# A nanobody against the phage gp6-like head-tail connector protein

Target, phage gp6-like head-tail connector protein: MDEHKLLKPFKERMRVFHDLDDDNLSLILKSSESALKGLLGFDLMDYESGKELIMERSRYVFNDCLELFYDSFKNEIARLAIEEMEREYESKNDSTI

Starting nanobody, numbered sequentially: EVQLLESGGGLVQPGGSLRLSCAASGFPINGYRMSWVRQAPGKGPEWVSGIIALLDYTYYADSVKGRFTISRDNSKNTLYLQMNSLRAEDTAVYYCARVDVGGSGSSFHYRGQGTLVTVSS

Here is the predicted structure of the unmutated complex.
């Protein structure tokens, strides 16, 4: 099982100090990354707020509360989507210079 | 085959209203983040509005907030942009777009051919 890049900071947040669940926690993180990437249409790992959303979704999954995540983080998800859209359209306009 | 066909553009006086439509085929619009973008003559493209269907969340550029409304009709697989209180600076070709992950990991906007909106006395 390949270790997710966010495993160490995620374990620290969750106060998990052993390695017994590493495969399961990495799977949850990978699932969260994939789900948010599919929702928004870009890689969230390029954004610090994107990494936070991956870890927070994963915490909700771990605690059997996934149904509450999207309503709880709707505005944060939307802000990231707007930020990425602004960056993309700024990049397109820069190419005309 | 993915297709987006914009319609509803035309000539309108300042203060007037138009409703743009985007008929989508080849994919369900409810499964993607969708957007409206515009390009005024001699300018680069400008994003206008977007919708994240899973979140039931709509958002707008500051220049159109309060005047424009994005919406969808899933039964017709059609996206809409209601434009009210139109101004001369809203003159542009308007494109409907589907937002996907691009090759670099940033978003890629698959757009239609556009519909022209001209706001003039």
């Amino acid at each position: 099982m390949d270790e997710h890049k966010l495993l160490k900071p995620f374990k620290e947040r969750m106060r998990v100090f052993h390695d017994l669940d590493d495969d399961n926690l990495s799977l949850i993180l990978k699932s969260s990354e994939s789900a948010l990437k599919g929702l928004l249409g870009f890689d969230l790992m390029d954004y610090e707020s994107g990494k936070e959303l991956i870890m927070e979704r994963s915490r909700y999954v771990f605690n059997d509360c996934l149904e509450l995540f999207y309503d709880s983080f709707k505005n944060e998800i939307a802000r990231l989507a707007i930020e990425e859209m602004e960056r993309e359209y700024e990049s397109k306009n820069d190419s005309t210079i | 085959e993915v297709q987006l066909l914009e319609s509803g553009g035309g000539l309108v006086q300042p203060g007037g209203s138009l409703r743009l439509s985007c008929a989508a085929s080849g994919f369900p619009i409810n499964g993607y983040r969708m957007s409206w973008v515009r390009q005024a003559p001699g300018k680069g493209p400008e994003w206008v509005s977007g919708i994240i269907a899973l979140l039931d969340y709509t958002y707008y550029a500051d220049s159109v907030k309060g005047r424009f409304t994005i919406s969808r009709d899933n039964s017709k697989n059609t996206l809409y942009l209601q434009m009210n209180s139109l101004r001369a600076e809203d003159t542009a070709v308007y494109y409907c777009a589907r937002v996907d992950v691009g090759g670099s990991g940033s978003s890629f906007h698959y757009r239609g051919q556009g519909t022209l909106v001209t706001v003039s006395s």

All structures and binding effects here are computed, not measured.

## CDR2 and CDR1

The mutant p.Tyr59Trp alters a CDR2 tyrosine that rests on target Ile82 and Met85. It scores below the starting design, which remains the template. Tryptophan keeps both contacts and adds target Ala81, but binder Arg33 switches its salt bridge from target Glu84 to Glu88. The larger ring may disturb the surrounding fit.

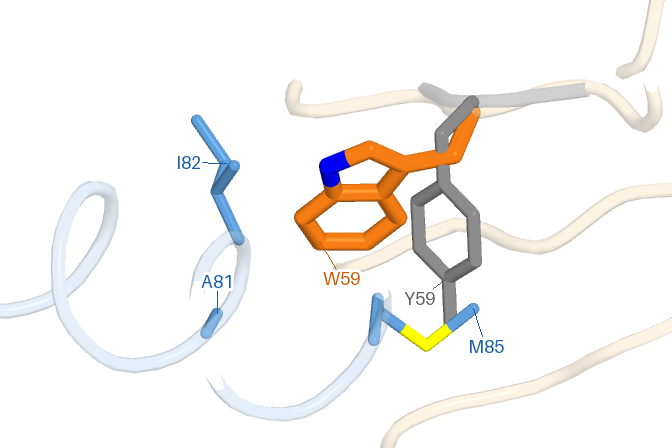
p.Tyr59Trp near target Ala81, Ile82 and Met85, with the old binder overlaid on the new pose (old side chain gray, new orange, target blue). The close-ups each come from a single predicted structure, whose polar contacts are dashed; some don't hold up in repeat predictions, and the text doesn't count them.

In CDR1, p.Arg33Lys replaces an arginine that hydrogen-bonds to the target backbone at Leu40 and Ala81 and pairs with Glu84. Predicted binding diminishes sharply, and no reliable pose emerges. Lysine retains the charge, so arginine's reach and multiple hydrogen-bond donors probably matter.

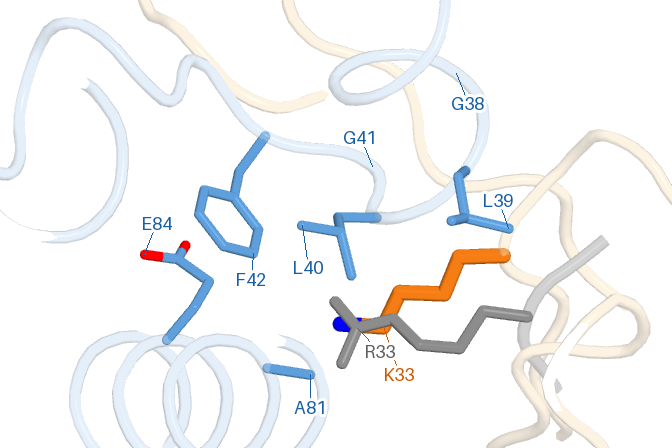
p.Arg33Lys with target Leu40, Ala81 and Glu84.

With p.Tyr59Val, the ring lying on target Ile82 and Met85 becomes a short branched side chain. The mutant scores far below the template and cannot be placed with confidence. Valine may be too short to cover this hydrophobic patch.

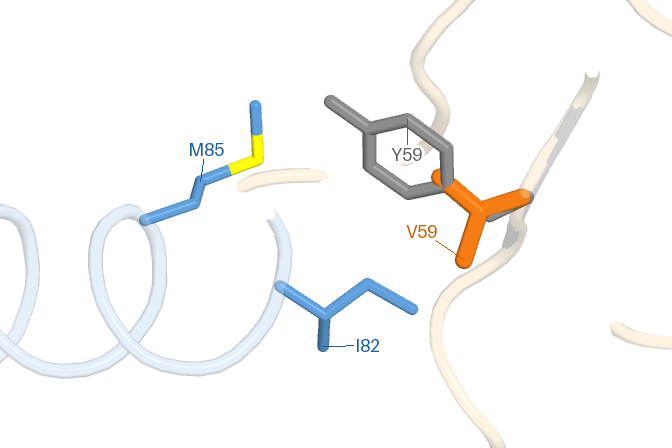
p.Tyr59Val laid onto the template's pose, beside target Ile82 and Met85.

## CDR2 and CDR3

The mutant p.Leu55Ile + p.Ser106Arg changes a CDR2 leucine touching target Tyr70, Lys74 and Ile77, and a CDR3 serine grazing target Gly41, Phe42, Glu84 and Glu88. It is predicted to stabilize the complex and becomes the template. Ile55 keeps the same partners, while Arg106 forms a salt bridge with target Glu84, despite lying against the target's positive Arg87. That bridge could explain the gain, although neither replacement is tested alone.

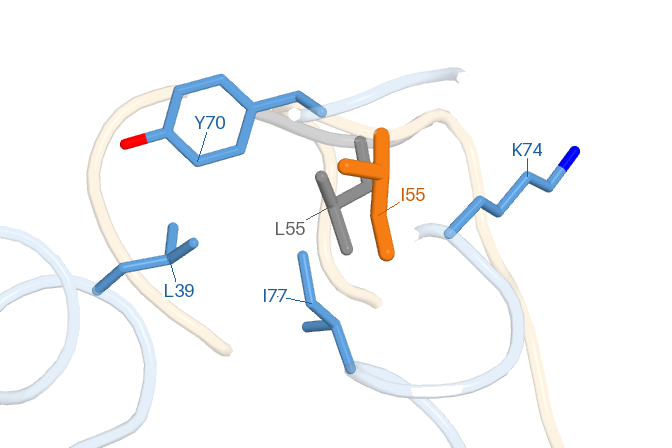
p.Leu55Ile among target Leu39, Tyr70, Lys74 and Ile77.

In p.Ile52Trp + p.Val99His + p.Val101Arg + p.Ser107Tyr, the old residues meet the target at Leu39; faintly at Leu40 and Gly41; at Lys37, Gly41 and Phe42; and at Gly41 and Glu84, respectively. The combination is predicted to destabilize the complex severely, leaving no dependable pose. Every side chain grows, so crowding is plausible.

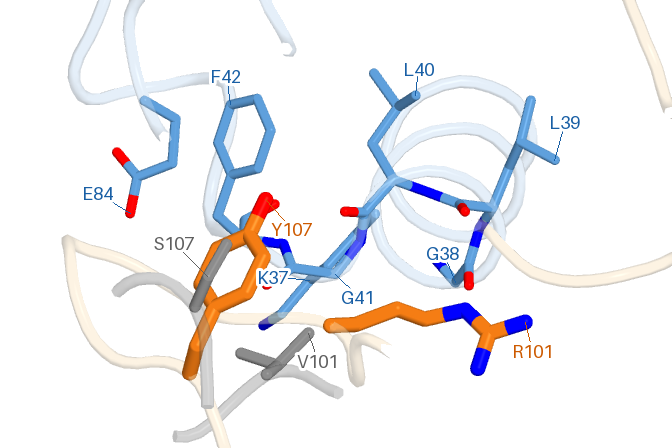
p.Ser107Tyr + p.Val101Arg laid onto the template's pose, near target Lys37, Gly41, Phe42 and Glu84.

On its own, p.Val101Trp enlarges the CDR3 residue sitting against target Lys37, Gly41 and Phe42. It scores far below the template. Tryptophan retains those neighbors and gains a backbone hydrogen bond to Gly41, but binder Gly105 and Ser107 lose their backbone bonds to target Asp43 and Glu84. Accommodating the ring seems to displace the rest of the loop.

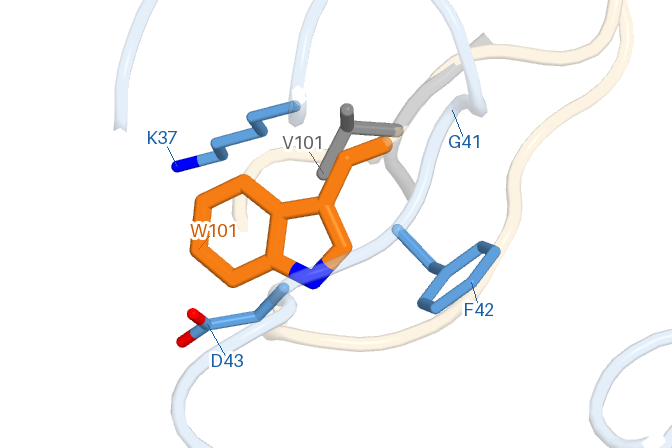
p.Val101Trp with target Lys37, Gly41, Phe42 and Asp43.

Further along CDR3, p.His109Asp replaces a histidine that touches target Met85 and Tyr89 and hydrogen-bonds to Glu88. The replacement is predicted to diminish binding greatly, and the pose becomes uncertain. Repulsion between aspartate and target Glu88 is a likely cause.

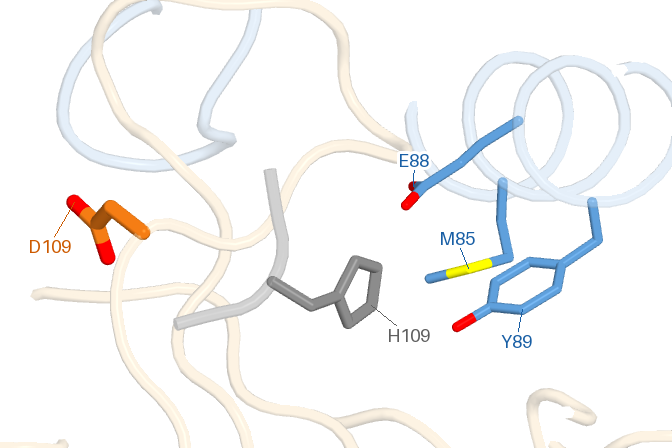
p.His109Asp laid onto the template's pose, near target Met85, Glu88 and Tyr89.

The same histidine, beside target Met85, Glu88 and Tyr89, changes in p.His109Tyr. This mutant scores above the template and takes its place. Tyrosine only brushes Met85 and Glu88 in this model, so the contacts do not explain the gain.

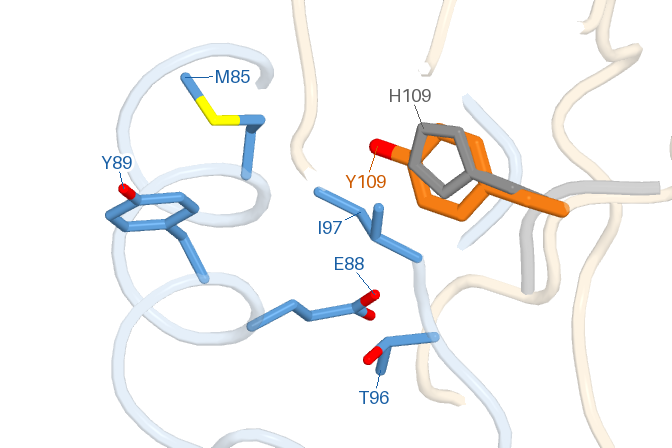
p.His109Tyr with target Met85, Glu88, Tyr89, Thr96 and Ile97.

## The loops facing target Leu39, Gly41 and Ile82

The mutant p.Asn30Thr + p.Val101Ala pairs a CDR1 position lacking any stable contact with the valine on target Lys37, Gly41 and Phe42. It scores about level with the template and is not kept. Thr30 also finds no steady partner, and Ala101 preserves valine's contacts, suggesting that a small side chain suffices.

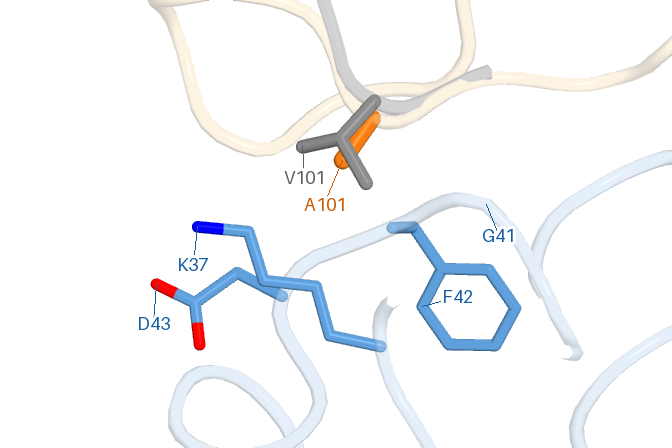
p.Val101Ala beside target Lys37, Gly41, Phe42 and Asp43.

In p.Leu54Val + p.Gly105Tyr, the original leucine lies on target Leu39 and Tyr70, and the glycine bonds backbone to backbone with target Asp43. A large destabilization is predicted. Val54 keeps its partners, but the binder shifts, and Tyr105 meets target Glu88 instead of Asp43. The loop may need glycine's flexibility, though the two effects are not separated.

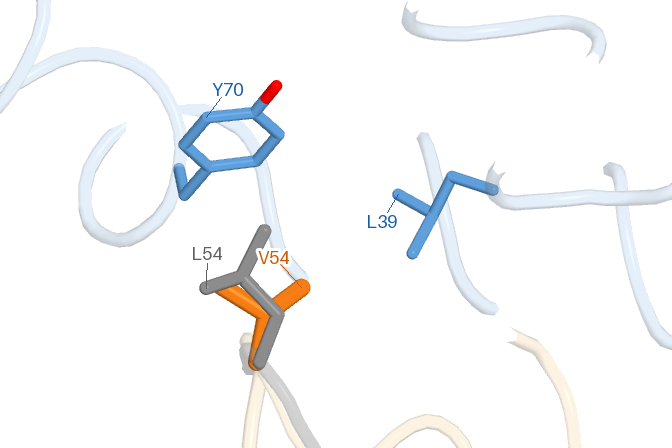
p.Leu54Val against target Leu39 and Tyr70.

Next comes p.Ile52Met + p.Tyr57Trp + p.Val101Asn + p.Tyr109Arg. In CDR2, Ile52 touches target Leu39 and Tyr57 covers target Ala78 and Ile82; in CDR3, Val101 sits by target Gly41 and Tyr109 skims target Met85 and Glu88. The mutant scores far below the template. In a shifted pose, Met52 adds target Leu40 and Ile77, Trp57 moves to target Tyr70 and Lys74, Asn101 bonds to target Gly41, and Arg109 pairs with target Glu84. Binder Leu54 loses both its partners, which may outweigh these additions.

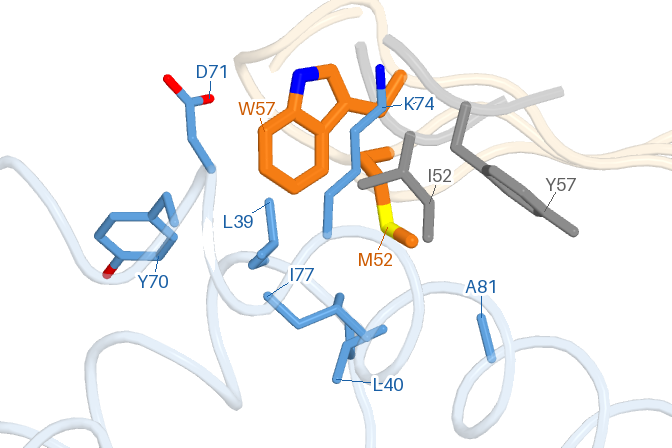
p.Ile52Met + p.Tyr57Trp with target Leu39, Leu40, Tyr70, Lys74 and Ile77.

The mutant p.Arg33Phe + p.Tyr57Leu + p.Val99Asn + p.Ser107Leu involves the arginine bonded to target Leu39 and Leu40, the ring on target Ala78 and Ile82, a marginally engaged valine, and the serine bonded to target Gly41 and Glu84. Modelled binding diminishes steeply, with no trustworthy pose. Losing the arginine and serine side-chain hydrogen bonds may contribute.

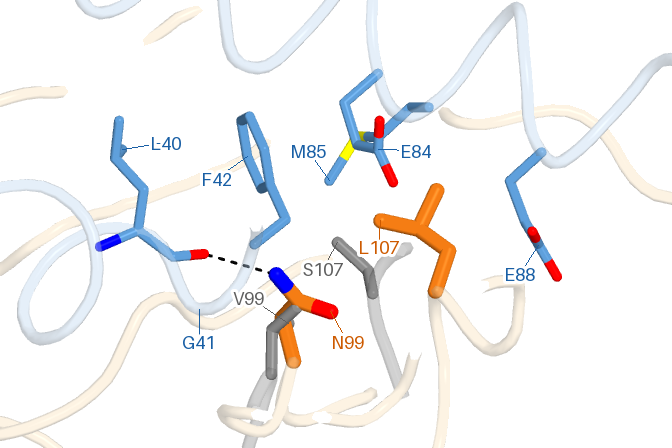
p.Ser107Leu + p.Val99Asn near target Leu40, Gly41, Glu84 and Glu88.

In p.Ile55Tyr + p.Tyr59Met + p.Gly105Phe + p.Arg106Trp, the old CDR2 residues cover target Tyr70, Lys74, Ile77 and Ile82, while Gly105 bonds to target Asp43 and Arg106 is only loosely engaged in this template. The result scores far below it. The pose moves: Tyr55 hydrogen-bonds to the backbone of target Tyr70, Met59 slides to target Met85 and Glu86, and neither new CDR3 ring holds a contact. That loop may accommodate bulky aromatics poorly, but no single cause is isolated.

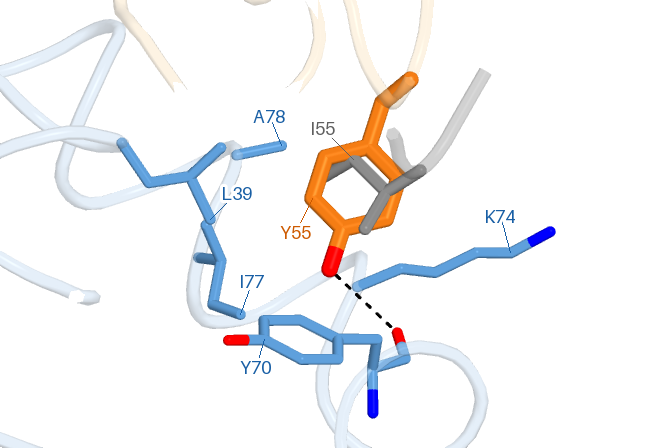
p.Ile55Tyr among target Tyr70, Lys74, Ile77 and Ala78.

The single replacement p.Tyr59Leu revisits the ring on target Ile82. It is predicted to destabilize the complex strongly. Leucine touches target Ile82 and Met85, while CDR1 rearranges its contacts and binder Arg33 leaves target Ala81. Together with the valine and tryptophan mutants, this suggests that the site prefers a ring of tyrosine's size and that hydrophobicity is not enough.

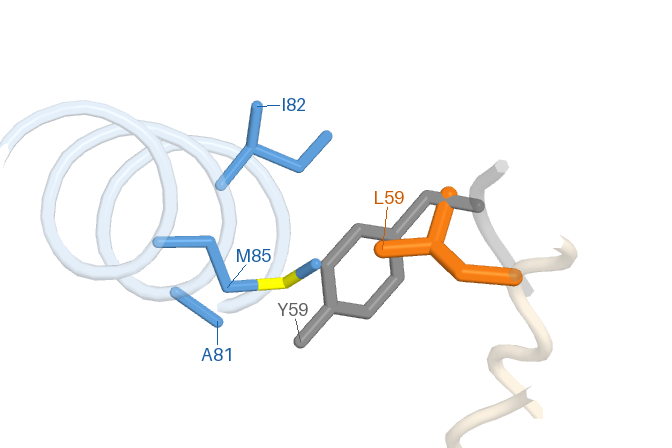
p.Tyr59Leu with target Ala81, Ile82 and Met85.

The mutant p.Arg33Lys + p.Asp100Ser + p.Val101Ala + p.Phe108Ser changes the arginine on target Leu39, Leu40 and Ala81, the valine on target Lys37, Gly41 and Phe42, and two residues that just reach Gly41. It scores far below the template and yields no credible pose. Lys33 is the leading suspect, since it has that effect alone.

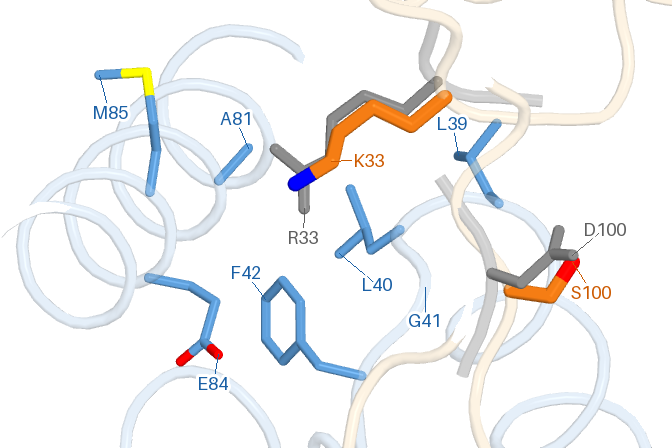
p.Arg33Lys + p.Asp100Ser near target Leu39, Leu40, Gly41, Ala81 and Glu84.

Taken separately, p.Asp100Ser removes a CDR3 charge in glancing contact with target Gly41. Predicted binding is essentially unchanged, and the template stays. Serine is equally peripheral, so the aspartate probably contributes little.

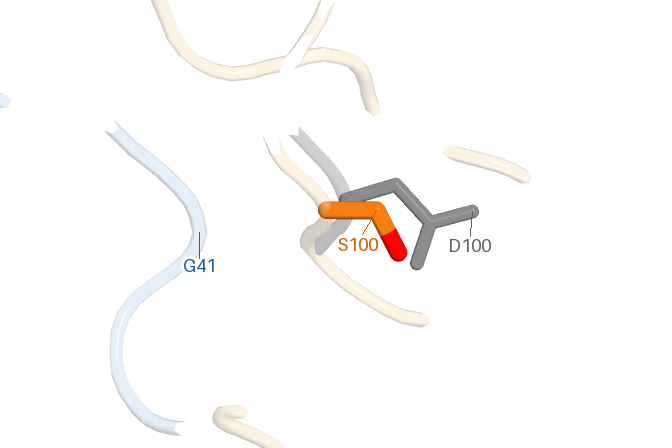
p.Asp100Ser beside target Gly41.

In p.Gly31Asp + p.Tyr57Phe + p.Val101Ala + p.Gly103Pro, Gly31 grazes target Gly38 and Leu39, Tyr57 covers target Ala78 and Ile82, Val101 meets target Lys37, Gly41 and Phe42, and Gly103 has no lasting partner. The set is predicted to boost binding and becomes the template. Contacts at all four positions stay the same, while binder Ile55 gains target Ala78 and binder Arg33 loses target Ala81. Proline might stiffen CDR3 and phenylalanine might suit its nonpolar patch, but the contacts offer no clear explanation.

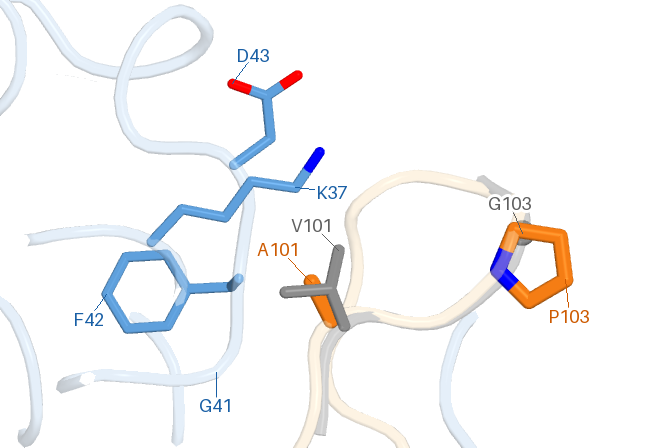
p.Val101Ala + p.Gly103Pro with target Lys37, Gly41, Phe42 and Asp43.

## CDR3 along target Gly41, Asp43 and Glu84

The replacement p.Asp100Asn neutralizes the aspartate at the edge of target Gly41. It scores on a par with the template and is not carried forward. Asparagine makes the same faint contact, again suggesting that this charge matters little.

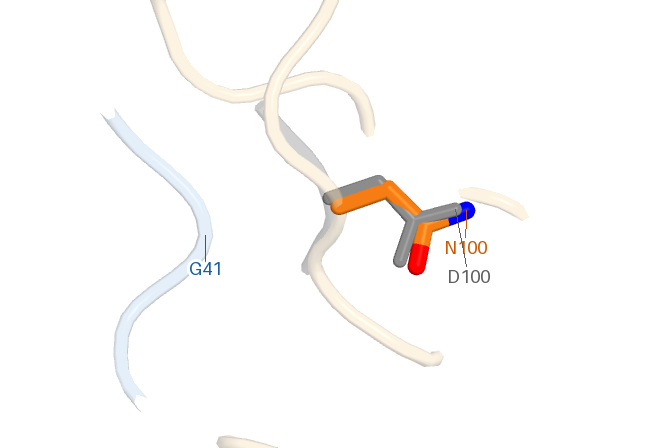
p.Asp100Asn beside target Gly41.

The mutant p.Gly105Tyr + p.Arg106Lys alters the glycine bonded to target Asp43 and the arginine that, in this template, forms a salt bridge with target Glu84. It is predicted to diminish binding greatly. Tyr105 leans on target Asp46 instead, and Lys106 has no stable partner. Losing both links likely explains the drop, though their shares are unknown.

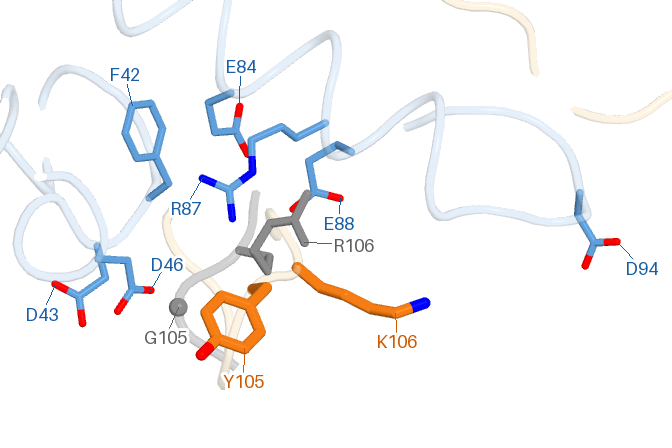
p.Arg106Lys + p.Gly105Tyr with target Asp43, Asp46, Glu84 and Arg87.

## The whole interface

The best design carries p.Gly31Asp + p.Leu55Ile + p.Tyr57Phe + p.Val101Ala + p.Gly103Pro + p.Ser106Arg + p.His109Tyr. It scores far above the start, with a confidently predicted interface.

Final nanobody: EVQLLESGGGLVQPGGSLRLSCAASGFPINDYRMSWVRQAPGKGPEWVSGIIALIDFTYYADSVKGRFTISRDNSKNTLYLQMNSLRAEDTAVYYCARVDAGPSGRSFYYRGQGTLVTVSS

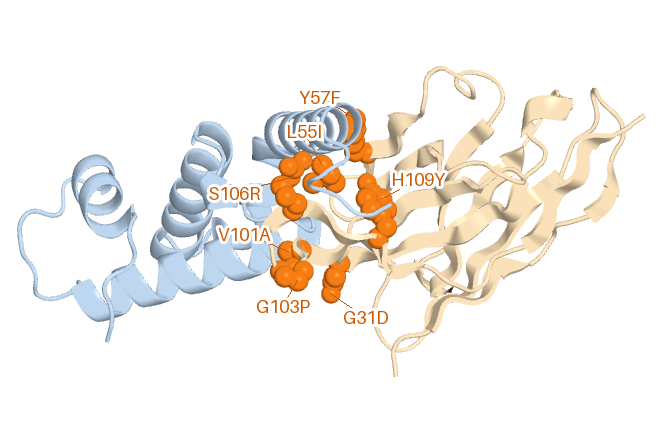
The final complex, with the target pale blue, the binder pale orange and side chains that differ from the start as orange spheres.

The predictions favor a hydrophobic CDR2. Aliphatic Ile52, Leu54 and Ile55 cover target Leu39, Tyr70, Lys74 and Ile77, while the rings of Phe57 and Tyr59 cover target Ala78, Ile82 and Met85. Framework Trp47 also meets target Met85, and framework Val37 and Pro45 meet target Ile97.

They also favor specific polar links from the binder: Arg33 to the target backbone at Leu39 and Leu40, Gly105 to target Asp43, Arg106 to target Glu84, and Ser107 to target Gly41 and Glu88. Tyrosine is preferred at binder position 109, where in the final model it hydrogen-bonds to target Glu88 and Thr96. Position 101 suits alanine or valine, and position 100 tolerates small polar residues.

The models argue against lysine at binder position 33, tryptophan or aliphatic residues at 59, tryptophan at 101 and aspartate at 109. Aromatic residues at 105 also look unfavorable, although they appear only alongside other replacements.